# Side-chain replacements in an antibody Fv against a phosphopantetheine-binding protein

The binder covered a largely helical face of the target, a phosphopantetheine-binding protein from Actinomycetes, along with an adjoining loop and the end of the chain. On this surface, glutamates and aspartates lay among exposed leucines and methionines. All structures and outcomes reported here were predicted by a structural model and, though plausible, have not been verified by measurement.

Target sequence: MTNTEAALTQAHTRVVGTLSEMIRRDVGALSADKRIVDDLGLDSTSILELLMKLEDEFGVEFDPDTFEPRHFETIGTLTEYVAGQAEEQD

Starting Fv: VH: QVQLQQWGAGLLKPSETLSLTCAVYGGYFQRSLLSWIRQPPGKGLEWIGEIDSSGSTNYNPSLKSRVTMSVDTSKNQFSLKVSSVTAADTAVYFCARISRRFRLMHVWGKGTTVTVSS VL: QSVLTQPPSASGTPGQRVSISCSGSSSNIGSNSVWWYQQLPGTAPKLLIFQNDKRPSGVPDRFSGSKSGTSASLAISGLRSEDEADYYCAARDSSLNTYVFGTGTKVTVL

Computed backbone of the complex, before any changes:
């Protein structure tokens, strides 16, 4: 497994774990293709809470000005964004 | 998920130095910002200060002359020392992780009771 | 040294609405977001409201927060016995570069 693949795998695990706790869903139901708004029902407040928890998990700050709608589309696209930000700031 | 585990000496005599430790588990330690807060019996919360993983500190001015915080990055641990304790330092002491974006304490340790005898 | 002022107690019967005020200054509540904690006896504080009025997941919608000027308020509608707890507001103080907590309010369900 490459360093980028390992980073994505670890990021996915942490994103899914955080979502599972927030919305009380089993981690097995939180695949990368799940849509954050349409499938999981997160609103803008829940997305802010998710970002707070993920920043704590990864020890970084995500710049809200770099967020684009595609970053919140699915668990997978969010995972890629978070992993990229964590690597850049490390 | 990020968890905090804390420990330290619970019973002290006046003039001794209070020493507590807080360990970070389940999350990245890098760029951590951690706060210490205390709560005397039956009273409210008092912020003591904060420290980041580089060792940079910011203390409550009312306690600054007696407080030292430190970090051990090899163990993912933060420490609090309060010198010259009196009965007024009797409290439950909490460590808490600060969200840098929101500047709020959202993950708390379970607390450590410190009693300074008379 | 700075502290946010709250009433020492508040009470209501089940189903009623209870409001808790939090009074600060321009350097804390006036310039910064307010958050609220619930503290059950013998436990650490639990985040109840962040960014003035936002509820973390798992916090019932009967809890609501607001801010106006240098004051904030927490309201508990539909009061339930499990809401008996201490409640603290909190904010950063920009002039002192510190964090300040409210004096705390004990909520009692009659």
């Amino acid at each position: 497994m490459t360093n980028t693949e390992a980073a994505l795998t670890q990021a996915h695990t942490r994103v899914v774990g955080t979502l599972s706790e927030m919305i009380r869903r089993d981690v097995g139901a939180l695949s990368a293709d799940k849509r954050i708004v349409d499938d999981l029902g997160l609103d803008s407040t829940s997305i802010l809470e998710l970002l707070m928890k993920l920043e704590d998990e990864f020890g970084v700050e995500f710049d809200p000005d770099t967020f684009e709608p595609r970053h919140f589309e699915t668990i997978g696209t969010l995972t890629e964004y978070v992993a990229g930000q964590a690597e850049e700031q490390d | 998920q990020v968890q905090l585990q804390q420990w330290g000496a619970g019973l002290l005599k006046p003039s001794e130095t209070l020493s507590l430790t807080c360990a970070v588990y389940g999350g990245y330690f890098q760029r951590s910002l951690l706060s210490w807060i205390r709560q005397p019996p039956g009273k409210g919360l008092e912020w003591i200060g904060e420290i980041d993983s580089s060792g940079s500190t910011n203390y409550n001015p009312s306690l600054k002359s007696r407080v030292t915080m430190s970090v051990d990055t090899s163990k993912n641990q933060f420490s609090l020392k309060v010198s010259s304790v009196t009965a007024a330092d009797t409290a439950v002491y909490f460590c808490a992780r600060i969200s840098r974006r929101f500047r709020l304490m959202h993950v708390w340790g379970k607390g450590t009771t410190v009693t300074v005898s008379s | 040294q700075s502290v946010l002022t709250q009433p020492p107690s508040a009470s209501g019967t089940p189903g009623q609405r209870v409001s808790i005020s939090c009074s600060g200054s321009s350097s804390n509540i006036g310039s910064n977001s307010v958050w609220w904690y619930q503290q059950l006896p013998g436990t650490a504080p639990k985040l109840l409201i962040f960014q003035n009025d936002k509820r973390p997941s798992g916090v019932p919608d009967r809890f609501s927060g607001s801010k106006s000027g240098t004051s904030a308020s927490l309201a508990i509608s539909g009061l339930r016995s499990e809401d008996e707890a201490d409640y603290y507001c909190a904010a950063r103080d920009s002039s002192l570069n510190t964090y300040v907590f409210g004096t705390g309010t004990k909520v009692t369900v009659l």

Binder residues carry the prefix H: (heavy chain) or L: (light chain), and target residues have none. Numbering is sequential along each chain. Each variant was made from and compared with the parent, meaning the best design up to that point.

## Variant 1: R to K at position H:97

Following replacement of R with K at position H:97, the binder was predicted to hold the target as tightly as the parent, which was retained. In CDR-H3, lysine kept arginine's packing and salt bridge with D56 but lost its hydrogen bond to the D56 backbone, while H:R31 gained one to Q89. Either positive side chain appeared to suit this aspartate.

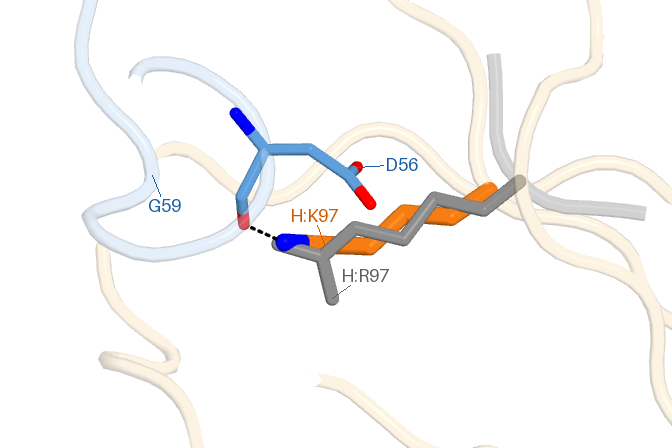
R to K at position H:97 near D56 and G59, with the old side chain gray, the new one orange and target residues blue. Each close-up shows one of several predicted models, with close polar atoms joined by dashes; the text goes by what most predictions agree on, which may be fewer bonds.

## Variant 2: R to F at position H:31

The variant with R to F at position H:31 was assessed against the parent, and its predicted binding was judged worse. The CDR-H1 arginine had rested against G59, whereas phenylalanine could not be placed reliably. A nonpolar ring may have been a poor match for this acidic neighborhood.

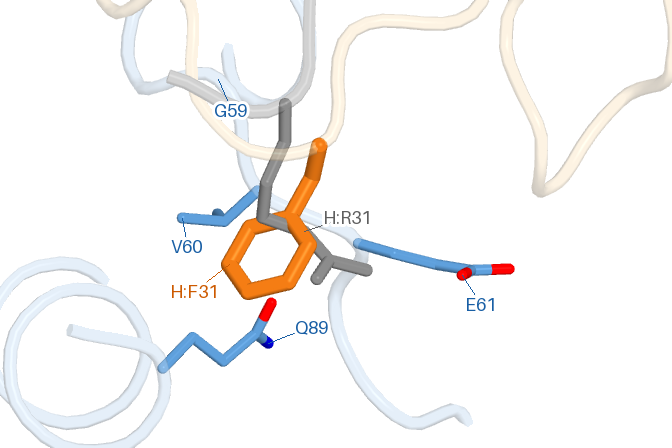
R to F at position H:31, with target residues G59, V60, E61 and Q89.

## Variant 3: R to E at position L:55

With R to E at position L:55, modelled binding was about as strong as in the parent, which stayed in place. Both side chains at this CDR-L2 site only grazed T45, which probably explained why reversing the charge mattered little. A backbone hydrogen bond from H:G26 to R14 disappeared without evident cost.

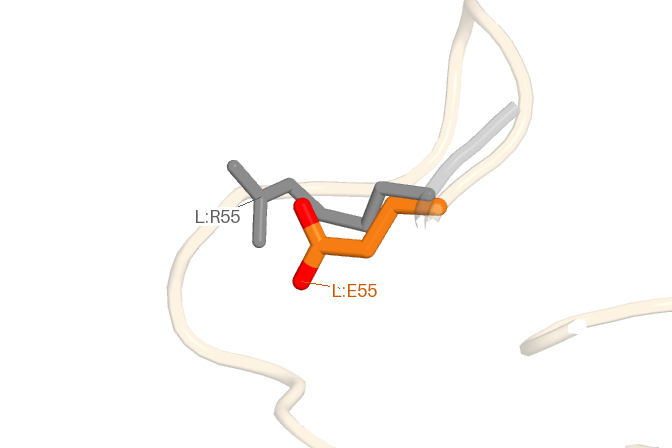
R to E at position L:55, with no target residue near enough to be drawn.

## Variant 4: Q to R at position H:30

Computationally, the binder carrying Q to R at position H:30 bound more favorably than the parent and took its place. The CDR-H1 glutamine had hydrogen-bonded to D90. Arginine formed a salt bridge there, packed against G59, A86 and D90, and hydrogen-bonded to the backbones of F58, G59 and A86.

Its length and charge plausibly helped in this parent, although contacts also appeared elsewhere. H:Q1 and H:H106 gained hydrogen bonds to E21 and D56, respectively, and H:R31 met E61.

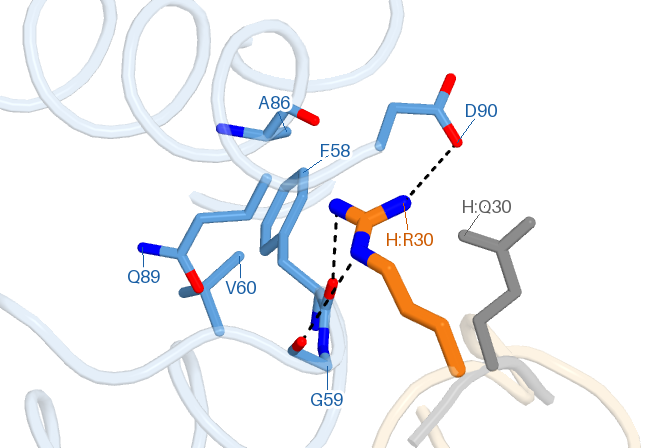
Q to R at position H:30, with target residues F58, G59, A86 and D90.

## Variant 5: H to A at position H:106

Introducing H to A at position H:106 lowered predicted binding. The CDR-H3 histidine had lain against M52 and D56 and hydrogen-bonded to the latter. Alanine, presumably too short to reach either, made no lasting contact. The hydrogen bonds from H:Q1 to E21 and H:R30 to G59 were also lost, as was the contact of L:F50 with T45.

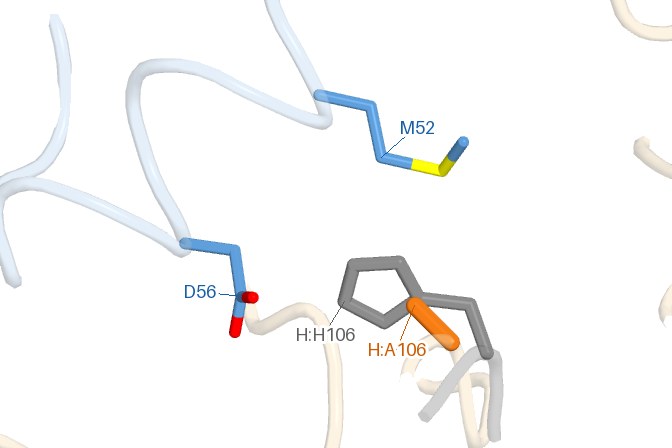
H to A at position H:106, with target residues M52 and D56.

## Variant 6: R to K at position H:101

Following replacement of R with K at position H:101, the binder was expected to bind less tightly. This CDR-H3 arginine had touched L51 and E55, with a salt bridge to E55 and a hydrogen bond to the F62 backbone. Lysine engaged only E55, through packing and a backbone hydrogen bond, and H:R31 moved from E61 to Q89. Positive charge alone was apparently insufficient here.

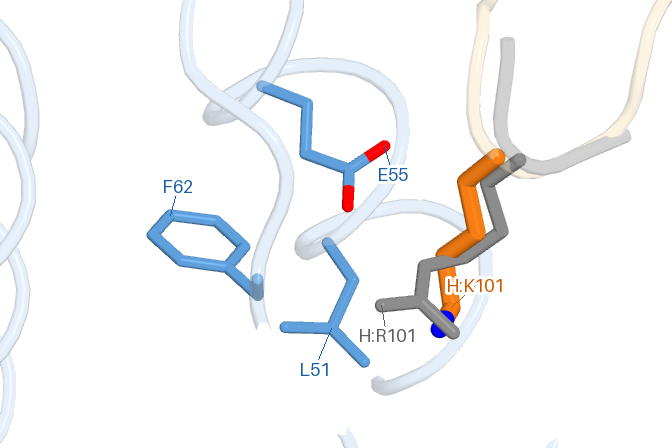
R to K at position H:101, with target residues L51, E55 and F62.

## Variant 7: R to L at position H:101 and R to P at position L:55

The variant combining R to L at position H:101 with R to P at position L:55 was judged better in predicted binding, and both replacements were carried forward. Leucine gave up the E55 salt bridge and the F62 hydrogen bond, settled against nonpolar L51 and P64, and bonded to E55 through its own backbone. Proline, like the arginine before it, scarcely reached T45.

Among other changes, H:R100 gained a backbone hydrogen bond to E55 and H:G26 lost its bond to R14. Hydrophobic packing by leucine was a plausible source of the gain, but this variant did not separate the two replacements.

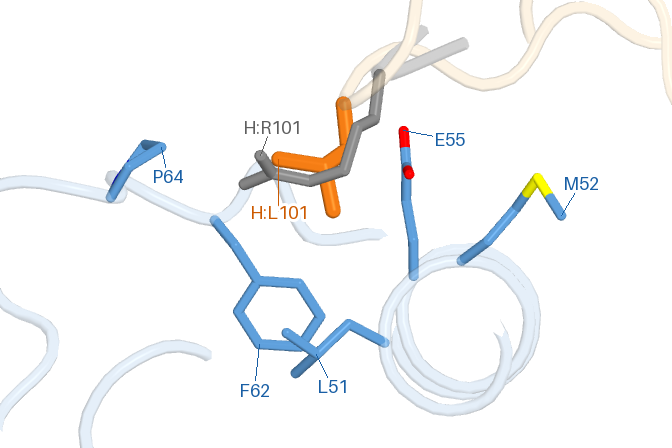
R to L at position H:101, with target residues L51, E55, F62 and P64.

## Variant 8: F to H at position L:50

With F to H at position L:50, the modelled association was far weaker than in the parent. This framework phenylalanine had covered T45, L48 and E49, and the histidine variant had no dependable binding geometry. The smaller, more polar ring probably could not reproduce that packing against the helix.

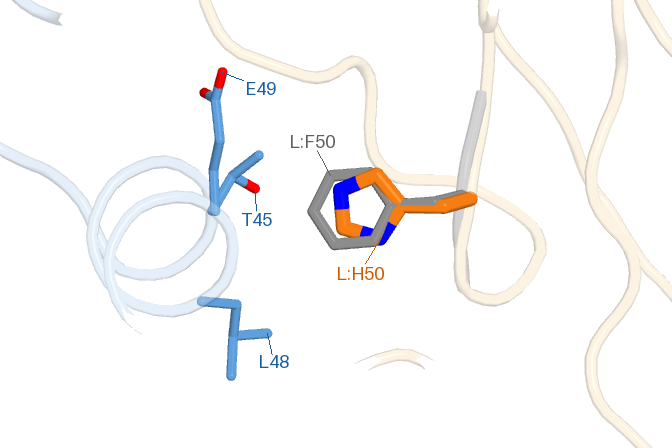
F to H at position L:50, with the variant laid onto the parent's pose beside target residues T45, L48 and E49.

## Variant 9: R to K at position H:97

In the computation, the binder carrying R to K at position H:97 compared favorably with the current parent and succeeded it. Both side chains packed against D56 and formed a salt bridge with it, so the contacts did not explain the gain. The same replacement had been neutral in variant 1, suggesting that its value depended on the surrounding sequence.

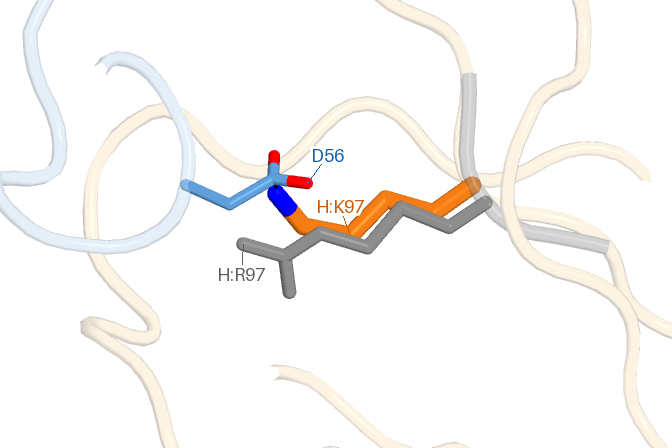
R to K at position H:97, with target residue D56.

## Variant 10: R to Q at position H:30

Introducing R to Q at position H:30 left predicted binding essentially intact, and the parent kept its arginine. Glutamine merely brushed G59, losing the D90 salt bridge and the hydrogen bonds to the F58 and G59 backbones, while H:R31 parted from V60. The advantage seen in variant 4 was thus absent here, perhaps because the remodelled CDR-H3 made these contacts less important.

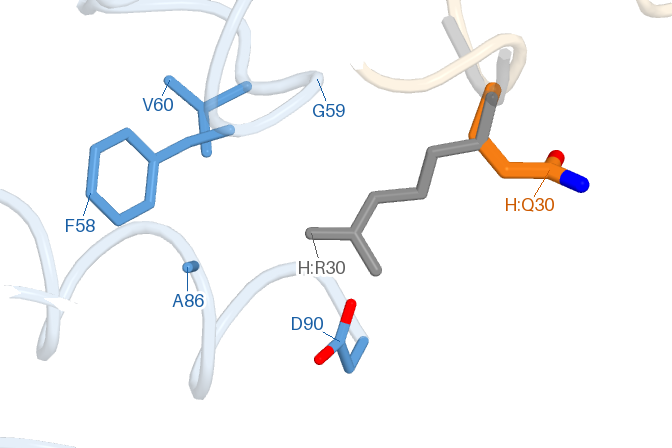
R to Q at position H:30, with target residues F58, G59 and D90.

## Variant 11: S to Y at position H:99

Following replacement of S with Y at position H:99, the binder was predicted to bind far less tightly. The CDR-H3 serine had fitted against M52 and hydrogen-bonded to E55. No trustworthy arrangement emerged for tyrosine, whose ring was probably too bulky for a site so close to the helix.

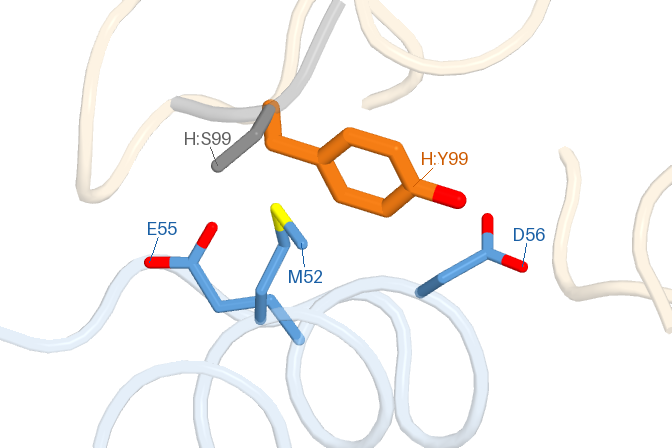
S to Y at position H:99, with target residues M52, E55 and D56.

## Variant 12: L to V at position H:101

When L to V at position H:101 was evaluated against the parent, computed binding was judged far worse. Valine kept the backbone hydrogen bond to E55 but lay against E55 and F62 instead of L51 and P64, and H:R31 lost touch with V60. Valine is one carbon shorter and branches nearer the backbone, so reach and shape seemed to matter beyond hydrophobicity.

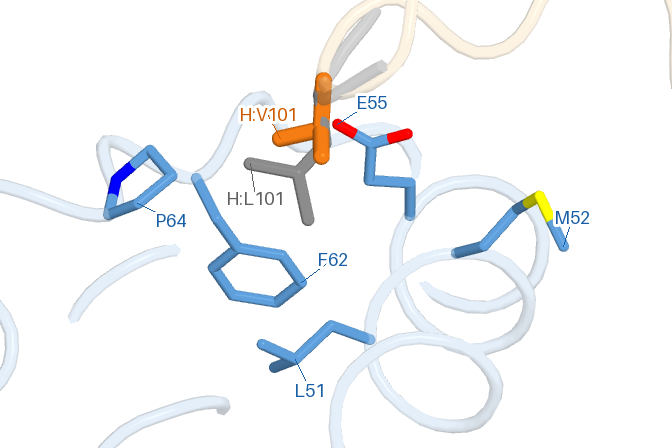
L to V at position H:101, with target residues L51, E55, F62 and P64.

## Variant 13: L to R at position H:101

In the variant with L to R at position H:101, the predicted interaction was weaker than in the parent. Arginine recovered the E55 salt bridge and the bond to the F62 backbone but gave up packing with L51 and P64. Contacts around CDR-H1 also rearranged, with H:Y28 losing a backbone hydrogen bond to D56. This reversal isolated a benefit of leucine, whose nonpolar fit appeared to outweigh arginine's polar bonds.

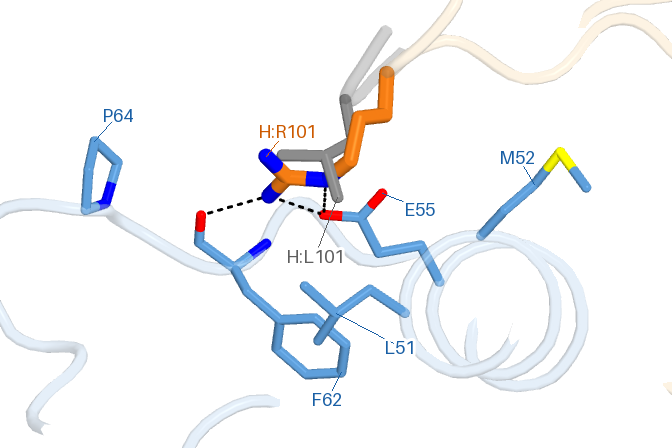
L to R at position H:101, with target residues L51, E55, F62 and P64.

## Variant 14: R to N at position H:30

Computationally, the binder carrying R to N at position H:30 bound comparably to the parent and did not displace it. Asparagine only skimmed G59 and made none of arginine's bonds to F58, G59 or D90. Neighboring H:R31 left V60 and took up a salt bridge with D90, which may have compensated.

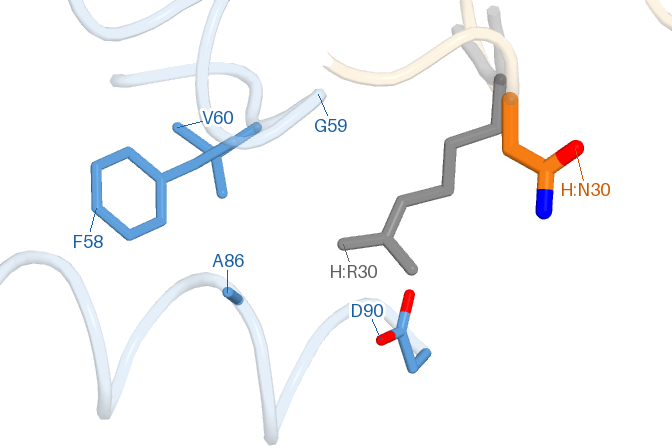
R to N at position H:30, with target residues F58, G59 and D90.

## Variant 15: G to R at position H:26 and L to Y at position H:101

Introducing G to R at position H:26 together with L to Y at position H:101 sharply lowered predicted binding. In CDR-H1, glycine had been marginally in contact with E57, and arginine was similarly marginal at G59. Tyrosine spread over L48, L51, M52 and E55 and hydrogen-bonded to E55, but missed P64.

The binder shifted on the target, and H:Y28 lost its contacts with R14, D56 and F58 while new hydrogen bonds formed elsewhere. The large ring may have forced the shift, although neither replacement was tested alone.

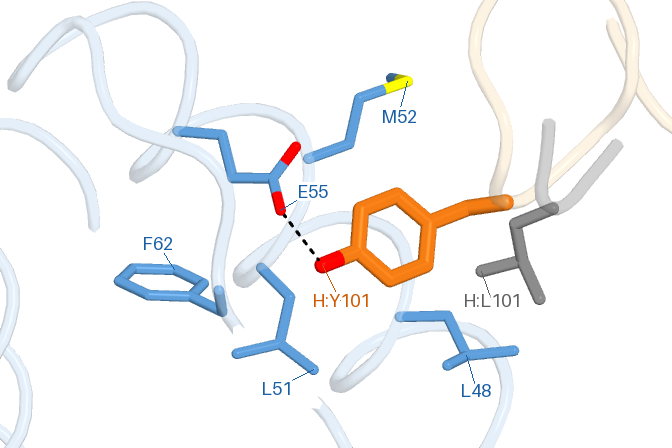
L to Y at position H:101, with the parent laid onto the new pose beside target residues L48, L51, M52 and E55.

## Variant 16: Y to A at position H:28

Following replacement of Y with A at position H:28, the binder was predicted to bind more tightly and became the parent. In CDR-H1, alanine preserved the backbone-to-backbone hydrogen bond with D56 and the packing against F58, while shedding tyrosine's contacts with R14 and G59. No new contact accounted for the gain, though the ring may have been awkward to accommodate.

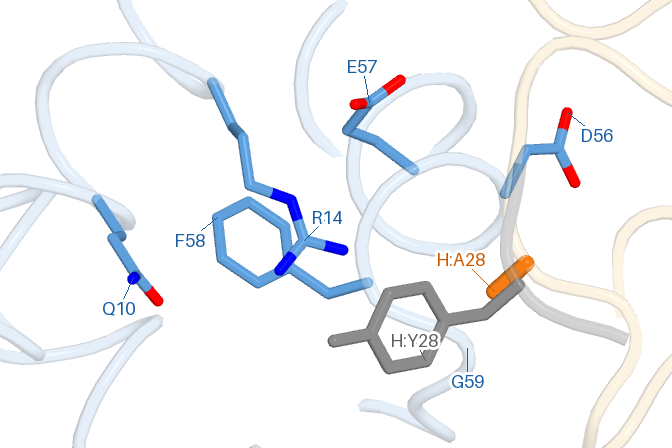
Y to A at position H:28, with target residues R14, D56, F58 and G59.

## Variant 17: L to W at position H:101 and F to H at position H:102

The variant pairing L to W at position H:101 with F to H at position H:102 was judged far worse than the parent in modelled binding. Leucine had covered L51 and P64, and the adjacent CDR-H3 phenylalanine had covered L48 and M52. Neither new residue could be positioned with confidence. Tryptophan's bulk, histidine's polarity or both may have disrupted this nonpolar patch.

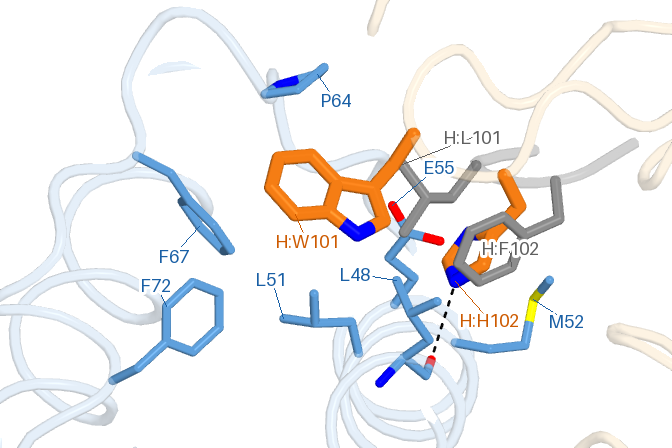
L to W at position H:101 and F to H at position H:102, with target residues L48, L51, M52 and P64.

## The final design and the preferences of the target

The best design was variant 16, which was predicted to bind far better than the starting Fv. It differed from the start in carrying H:A28, H:R30, H:K97, H:L101 and L:P55.

Final Fv: VH: QVQLQQWGAGLLKPSETLSLTCAVYGGAFRRSLLSWIRQPPGKGLEWIGEIDSSGSTNYNPSLKSRVTMSVDTSKNQFSLKVSSVTAADTAVYFCAKISRLFRLMHVWGKGTTVTVSS VL: QSVLTQPPSASGTPGQRVSISCSGSSSNIGSNSVWWYQQLPGTAPKLLIFQNDKPPSGVPDRFSGSKSGTSASLAISGLRSEDEADYYCAARDSSLNTYVFGTGTKVTVL

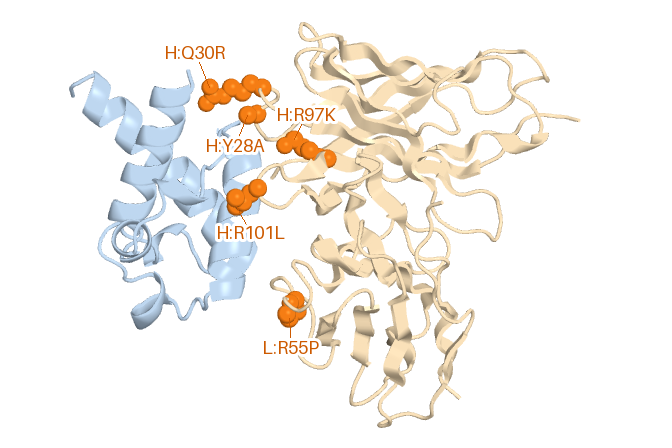
The final complex, with the target pale blue, the binder pale orange and side chains that differ from the start as orange spheres.

The predictions favored closely fitted nonpolar side chains over the target's hydrophobic patch: H:L101 against L51 and P64, and L:F50 against T45, L48 and E49. H:F102 completed this cover at L48 and M52, though it was never varied alone. Along the acidic border they favored small H:S99 beside E55, and H:H106 and a positive residue at H:97 beside D56, with lysine preferred in the later parent. In CDR-H1 they favored alanine at H:28 and arginine at H:31. Arginine at H:30 helped early but was later dispensable, and L:55 tolerated very different side chains.

The predictions argued against aromatic rings at H:31 and H:99, a polar ring at L:50 and truncation of H:106. At H:101, charged side chains and the shorter valine fell behind leucine, and large aromatics fared poorly in the paired replacements that included them. Overall, modelled binding favored a good nonpolar fit at the center of this surface, with basic and hydrogen-bonding groups around it.